# The interface between a nanobody and a MutT protein

## The starting interface

The starting design was a nanobody (VHH) modelled against the mutator protein MutT from an unclassified Geomicrobium. All structures and binding outcomes described here were predicted by computation, not measured.

Target sequence: MKTRQMAVALINNQQGEYLFLKKRNDHDFLAGFYVPIGGHIRPEELINVKQACLREVYEETGLEQKDLHNVQYKYLLVRYVDDEIRLQYVFTMSTLGTPTSSEEGDLYWLTSEQLLTRRVTPPIKAMVEHFERDGKETNDMFVGTLGTGGWMQWSTLIDC

Starting nanobody: EVQLQESGGGLVQAGGSLRLSCAASGSTFSSRNSGWYRQAPGKQREVVAVIFIGGQTDYVDSVKGRFTISRDNAKNTVYLQMNSLKPEDTAVYYCNVFGNDIDSKSEWGKGTLVTVSS

Predicted structure:
């Protein structure tokens, strides 16, 4: 059984919009989809997944740690797919900085309403909905699991 | 590893219909998101339709109401029913499987040619 571990950043601007990357239509994966900033965690980064997240933010947007505020570990997304355990460590943050696009695709500031109508995978849509409804109103951390019906199920990590 | 094989392409008159099939081996469609993409001559590949693990579907605007993606988990096969075909639907159609991860690598089929004559 293998594990796959990713760091993900939900980045807001002053207007509450989310920074997403639109994958090019000719890309090998998620072609034409909007995805949040993030990527694979390197083995040596597992002791500090926040630092892996900040590295991905810099690589994909040019935003440095000094440009990022209120960095919180907010979600752990856990999925079991094809004998693989997939973990996404999601950090929420805000910025006053101006991101620059990478080779992977163009960057967009999108409202939560726009994200619901764009080509975004269902777990990411559900996470943004949960953040808007519940997550941003508390300092709690949440665990999300994907059920067989494609629905995210949320639980609060109380004793963390 | 997943291996994908498309079938069902061919020559059809405008207004006609075709059903594309994509059979998988090595993994099941019930545990993966799946899609159909197309590439017309001289153009970039574009998404046509996707079906997510949970059964939710999404379509590019130009095919809404004409094309239907579906999945038969028992046969480990994904279908694209294409109705009311137009010459601009002429392309090589590729099926794929992909994950929900932002860096998940897609597995692609070899493609099947659809030609719609006026």
């Amino acid at each position: 059984m293998k594990t796959r571990q990713m760091a993900v950043a939900l980045i807001n601007n002053q207007q509450g919009e989310y920074l997403f990357l639109k994958k090019r239509n000719d890309h090998d994966f998620l072609a034409g989809f909007y995805v949040p900033i993030g990527g694979h965690i390197r083995p040596e980064e597992l002791i500090n997944v926040k630092q892996a997240c900040l590295r991905e933010v810099y690589e994909e947007t040019g935003l440095e740690q000094k440009d990022l505020h209120n960095v919180q570990y907010k979600y752990l997304l856990v999925r079991y797919v094809d004998d693989e355990i997939r973990l996404q460590y999601v950090f929420t943050m805000s910025t006053l900085g101006t991101p620059t696009s990478s080779e992977e695709g163009d960057l967009y500031w999108l409202t939560s309403e726009q994200l619901l109508t764009r080509r975004v995978t269902p777990p990411i849509k559900a996470m943004v909905e949960h953040f808007e409804r519940d997550g941003k109103e508390t300092n709690d951390m949440f665990v999300g699991t994907l059920g067989t019906g494609g629905w995210m199920q949320w639980s609060t990590l109380i004793d963390c | 590893e997943v291996q994908l094989q498309e079938s069902g392409g061919g020559l059809v008159q405008a207004g006609g219909s075709l059903r594309l099939s994509c059979a998988a081996s090595g993994s099941t469609f019930s545990s993966r998101n799946s899609g159909w993409y197309r590439q017309a001559p001289g153009k970039q590949r574009e998404v046509v339709a996707v079906i997510f693990i949970g059964g939710q579907t999404d379509y590019v605007d130009s095919v809404k109401g004409r094309f239907t993606i579906s999945r038969d988990n028992a046969k480990n096969t994904v279908y694209l029913q294409m109705n009311s075909l137009k010459p601009e639907d002429t392309a090589v159609y590729y099926c794929n499987v992909f994950g929900n991860d932002i860096d998940s690598k897609s597995e692609w089929g070899k493609g099947t040619l659809v030609t719609v004559s006026s």

Residues are numbered sequentially along each chain, not by an antibody scheme. The nanobody's CDR3 lay across the target's strands, with its D101 among target R4, R79 and R86 and its F98 against target L30 and F33. CDR2 met target F33 and the stretch around R119, while CDR1 reached target D82.

## CDR1 and CDR3 contacts

The first variant was S27A+S106L. In the starting design, S27 hydrogen-bonded to target D82, and S106 to the backbone of target D28. The pair was predicted to be detrimental. No reliable binding arrangement emerged, possibly because the serine hydroxyls were lost, and the starting design remained the parent, the best design so far.

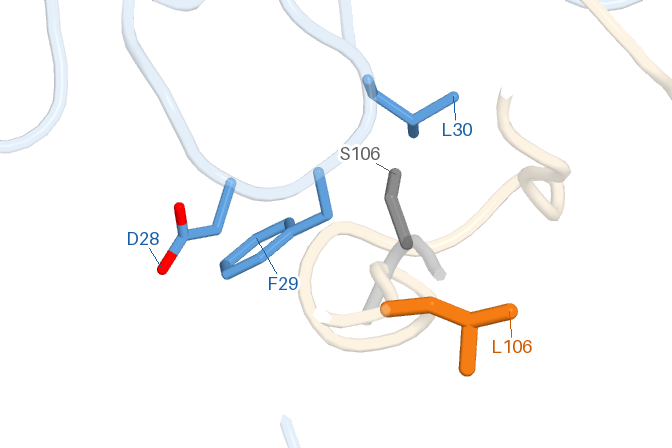
S106L, laid onto the earlier design's pose, is shown with the old side chain gray, the new one orange and target D28, F29 and L30 blue. These views use one predicted model apiece and draw its polar contacts as dashes; only those that persist from model to model count as bonds in the text.

N100D altered a CDR3 residue that rested against target P123. With this substitution, affinity was expected to increase, and it was carried forward. D100 kept that contact and added a salt bridge to target R79, which probably outweighed the loss of the hydrogen bond from binder D101 to target Q88.

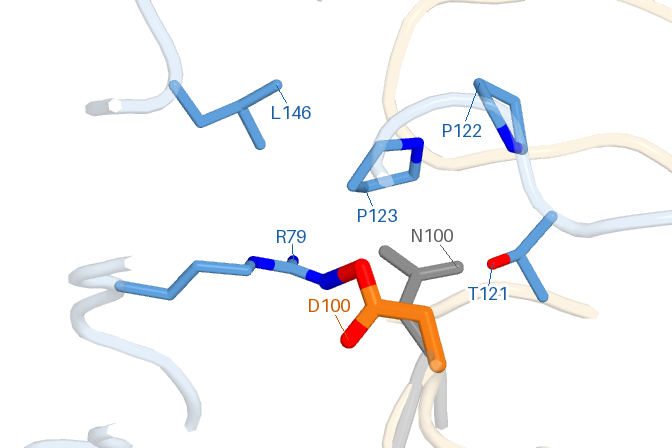
N100D is shown with target R79, T121 and P123.

F98R replaced the ring lying against target L30 and F33. The mutant's predicted binding was greatly diminished. It could not be placed reliably, presumably because a charged side chain suits this hydrophobic patch poorly.

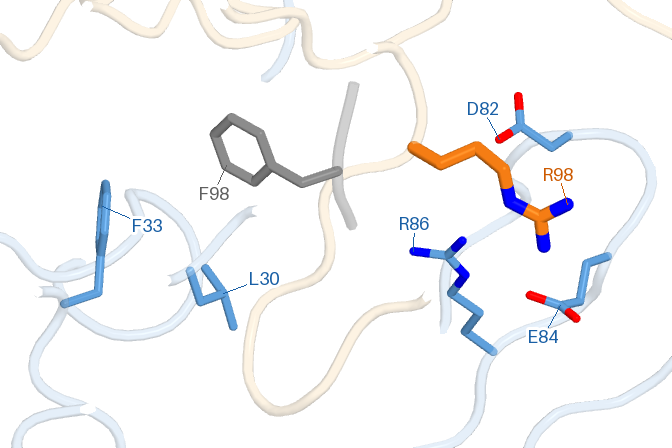
F98R is shown with target L30 and F33.

## CDR2 and the neighbouring loops

In R32K+I53F, the original arginine formed a salt bridge with target D82 and the isoleucine touched target L146. Modelled binding was stronger, and this variant became the parent. K32 retained the salt bridge, while F53 spread across target L146, T148 and G150. The wider reach of the ring is a plausible explanation, although neither substitution was tested alone.

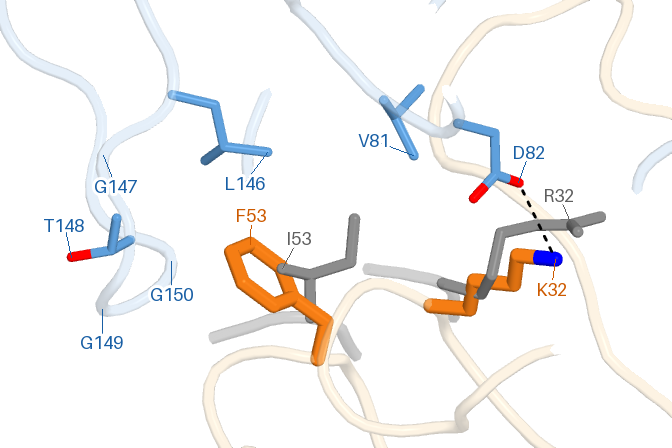
R32K+I53F is shown with target D82, L146, T148 and G150.

Q56H+D58Q changed a glutamine that grazed target P122 and G150 and an aspartate paired with target R119. The prediction was strongly detrimental, with no dependable placement. Neutralising position 58 would remove its salt bridge, though the histidine may also have contributed.

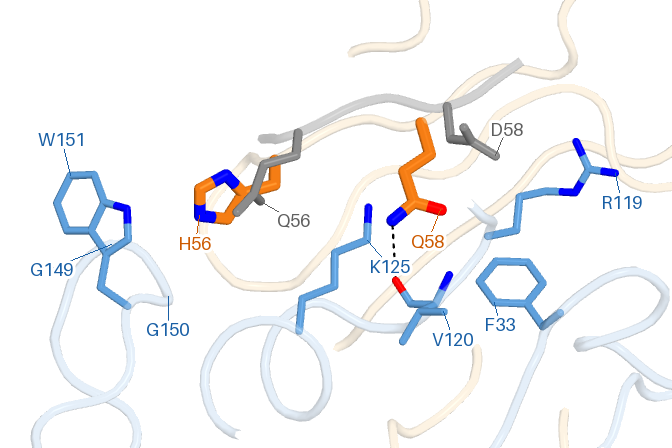
Q56H+D58Q is shown with target R119, K125 and G150.

D58E+D100E lengthened the acids that bridged to target R119 and R79, respectively. Affinity was expected to fall sharply, and no convincing complex was obtained. Since both charges were retained, the result suggested that side-chain length mattered at one or both positions.

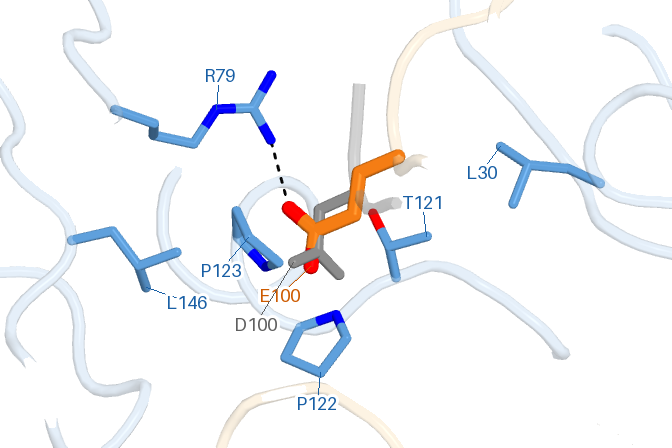
D100E is shown with target R79, T121 and P123.

D100N restored asparagine where the aspartate contacted target R79, T121 and P123. This mutant showed diminished binding in the prediction. N100 kept only target P123, and although binder D101 regained its hydrogen bond to target Q88, other contacts slipped away. The result again pointed to the value of pairing target R79 with a well-placed acid.

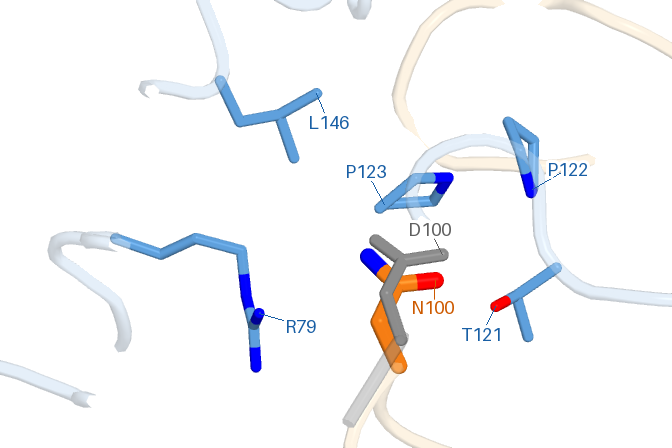
D100N is shown with target R79, T121 and P123.

F53N+D58E replaced the ring covering target L146, T148 and G150, together with the partner of target R119. Computed binding was much weaker. N53 only brushed target L146, and E58 paired with target K125 instead. Lost hydrophobic packing, the displaced salt bridge or both could have been responsible.

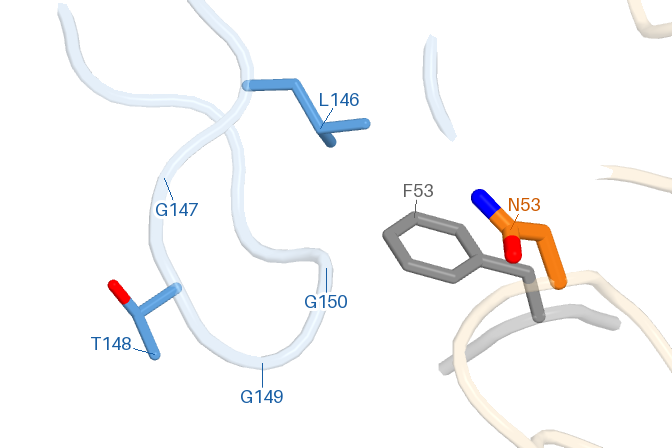
F53N is shown with target L146, T148 and G150.

S31R+F52M changed a serine at the fringe of target V81 and D82 and a ring seated on target F33, T121 and P122. The combination was modelled as detrimental. R31 made only glancing contacts, while M52 kept the ring's partners and binder F53 lost target T148. A flexible methionine may fit less snugly than a ring, but the contacts gave no clear explanation.

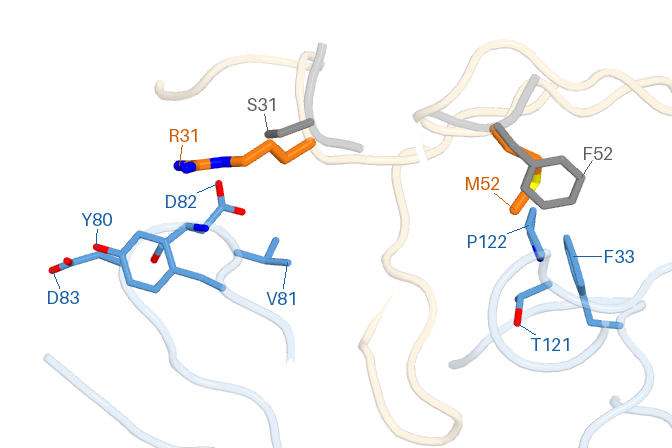
S31R+F52M is shown with target F33, Y80, V81, T121 and P122.

## CDR3 along the target's strands and loop

D100N+D101E+S104D altered three CDR3 positions. In the parent, D100 bridged to target R79 and D101 to target R4 and R86, whereas S104 lay loosely near target R4, R86 and D28 to L30. Affinity was expected to increase greatly, and all three substitutions were carried forward.

E101 now paired with target R79 and R86 while lying against target M6 and Q88. D104 paired with target R4 and R86 and touched target F29, and N100 rested on target P123 and L146. Framework R45 also gained hydrogen bonds to the backbone of target N25 and H27. The longer glutamate appeared to take over the pairing with target R79, which would explain why asparagine, unfavorable alone, was now accommodated at position 100. The gain could not be assigned to any single substitution.

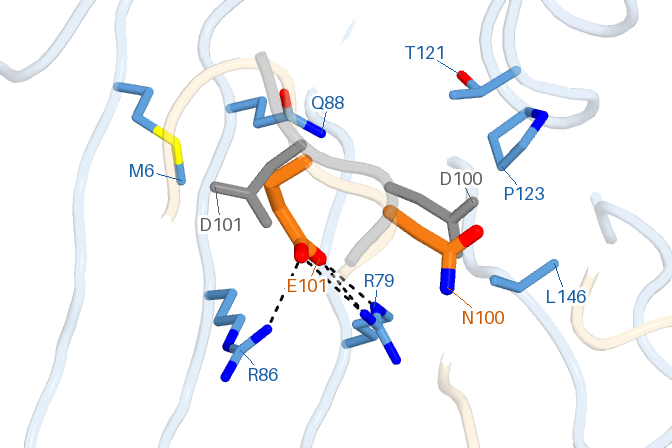
D100N+D101E is shown with target M6, R79, R86, Q88 and P123.

F98L exchanged the ring that now contacted target F29, L30 and F33 for a smaller aliphatic group. The mutant's computed binding was severely diminished, and its position on the target was uncertain. Taken with F98R, this suggested that the patch needed the size or flat face of phenylalanine as well as hydrophobicity.

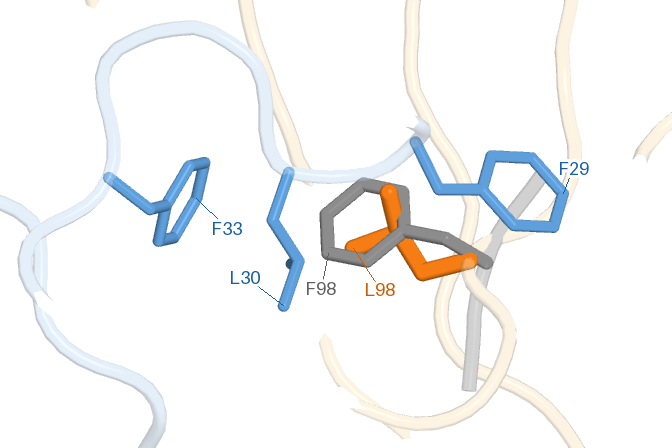
F98L is shown with target F29, L30 and F33.

S106N changed a serine that hydrogen-bonded to target D28 through both backbone and side chain. Binding afterwards was predicted to be far weaker. N106 still bonded to the backbone of target D28 and touched target F29, but its own backbone bond disappeared. Binder R45, F98 and W108 also lost contacts with this loop, suggesting that a larger residue disturbed a close fit, as leucine may have done earlier.

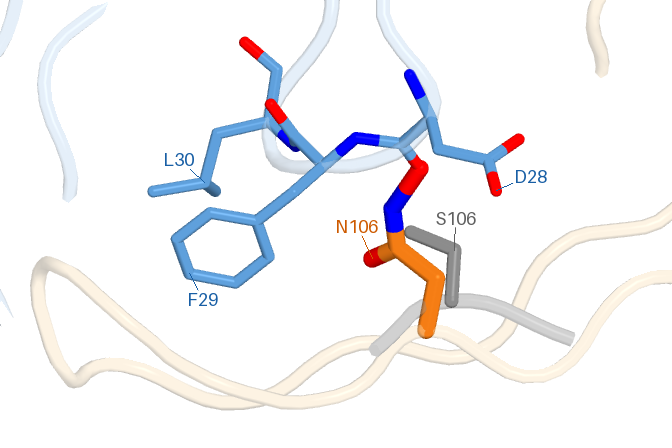
S106N is shown with target D28, F29 and L30.

## Contacts across the three CDRs

S31G+D58Y replaced a serine that skimmed target R79 and V81 and the aspartate paired with target R119. The computed effect was strongly detrimental. G31 made a backbone hydrogen bond to target R79, and Y58 lay against target R119 and hydrogen-bonded to it. That neutral contact was probably a poor replacement for the salt bridge.

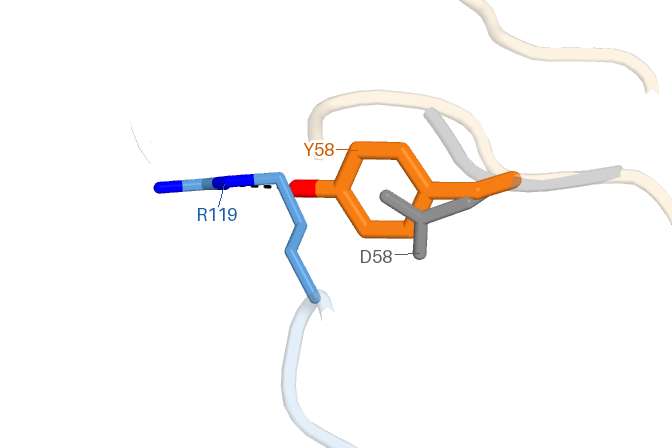
D58Y is shown with target R119.

S31D+F52L changed the same serine and the ring on target F33, T121 and P122. Affinity was expected to decrease. D31 remained peripheral, L52 lost target T121, and binder D58 sat less closely against target R119. As with methionine, poorer packing at position 52 was a plausible cause, but both variants also altered position 31.

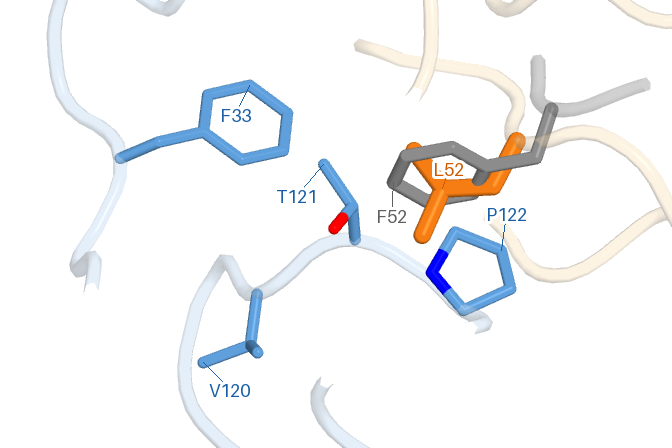
F52L is shown with target F33, T121 and P122.

D58T+D104E altered the aspartate bridging to target R119 and the one bridging to target R4 and R86. This mutant had greatly diminished predicted binding and no trustworthy placement. Threonine removed a charge and glutamate may have displaced another, but their effects could not be separated.

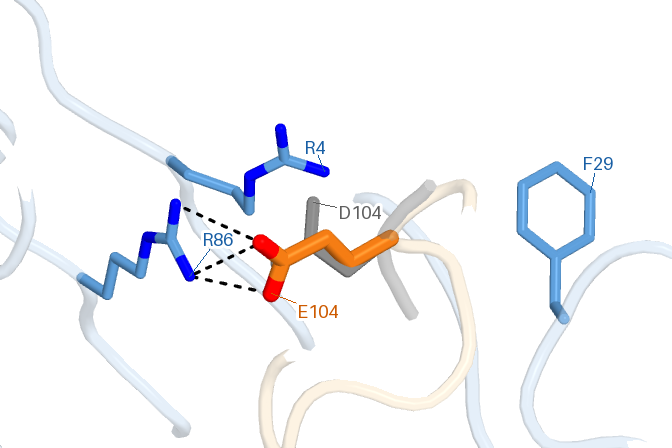
D104E is shown with target R4, F29 and R86.

S31G alone removed the side chain lying lightly against target R79 and V81. Modelled binding was about the same, and the parent was retained. G31 again formed a backbone hydrogen bond to target R79, without evident benefit. Its neutral effect implicated D58Y in the large loss predicted for S31G+D58Y.

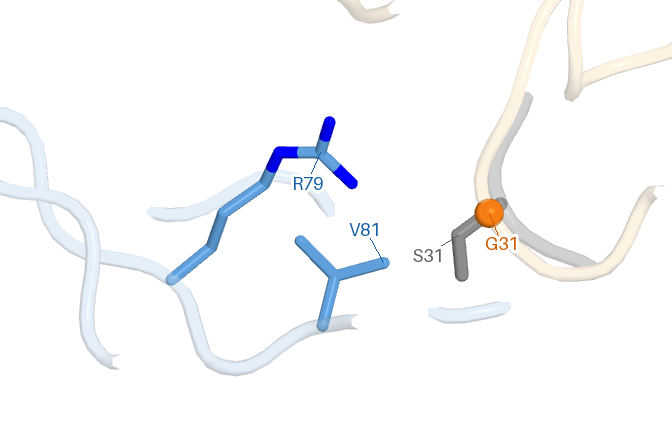
S31G is shown with target R79 and V81.

## The interface as a whole

The best design was R32K+I53F+D101E+S104D relative to the start, position 100 having returned to asparagine. Its interface was modelled with confidence, and its predicted binding was far better than that of the starting design.

Final nanobody: EVQLQESGGGLVQAGGSLRLSCAASGSTFSSKNSGWYRQAPGKQREVVAVIFFGGQTDYVDSVKGRFTISRDNAKNTVYLQMNSLKPEDTAVYYCNVFGNEIDDKSEWGKGTLVTVSS

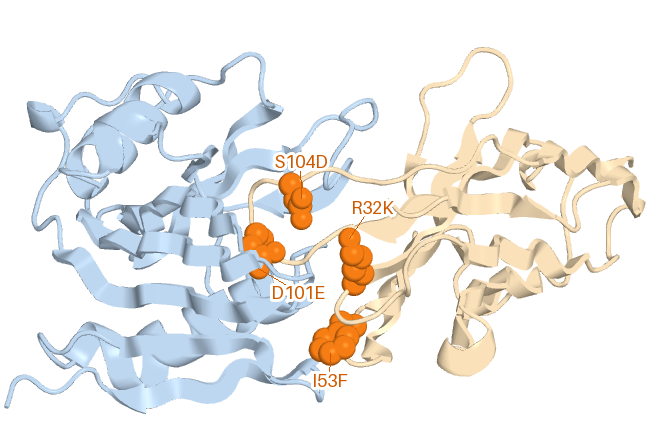
The final complex is shown with the target pale blue, the binder pale orange and side chains differing from the start as orange spheres.

The predictions favored a binder that places acids precisely against the target's arginines. In the best arrangement, binder E101 and D104 served target R4, R79 and R86, and binder D58 served target R119. Aspartate at position 100 helped beside D101, but the best design reached target R79 without it. Aromatic residues were favored on the nonpolar surfaces: binder F98 on target F29, L30 and F33 and, on evidence from paired substitutions, binder F52 near target P122 and binder F53 on target L146. A small serine at binder position 106 suited the loop around target D28, whereas position 31 tolerated glycine.

The predictions argued against replacing these rings, enlarging binder S106 or changing binder D58, since every variant that did so fared worse. Charge alone was a poor guide: glutamate appeared in the best design at position 101, but only in unfavorable combinations at positions 58, 100 and 104.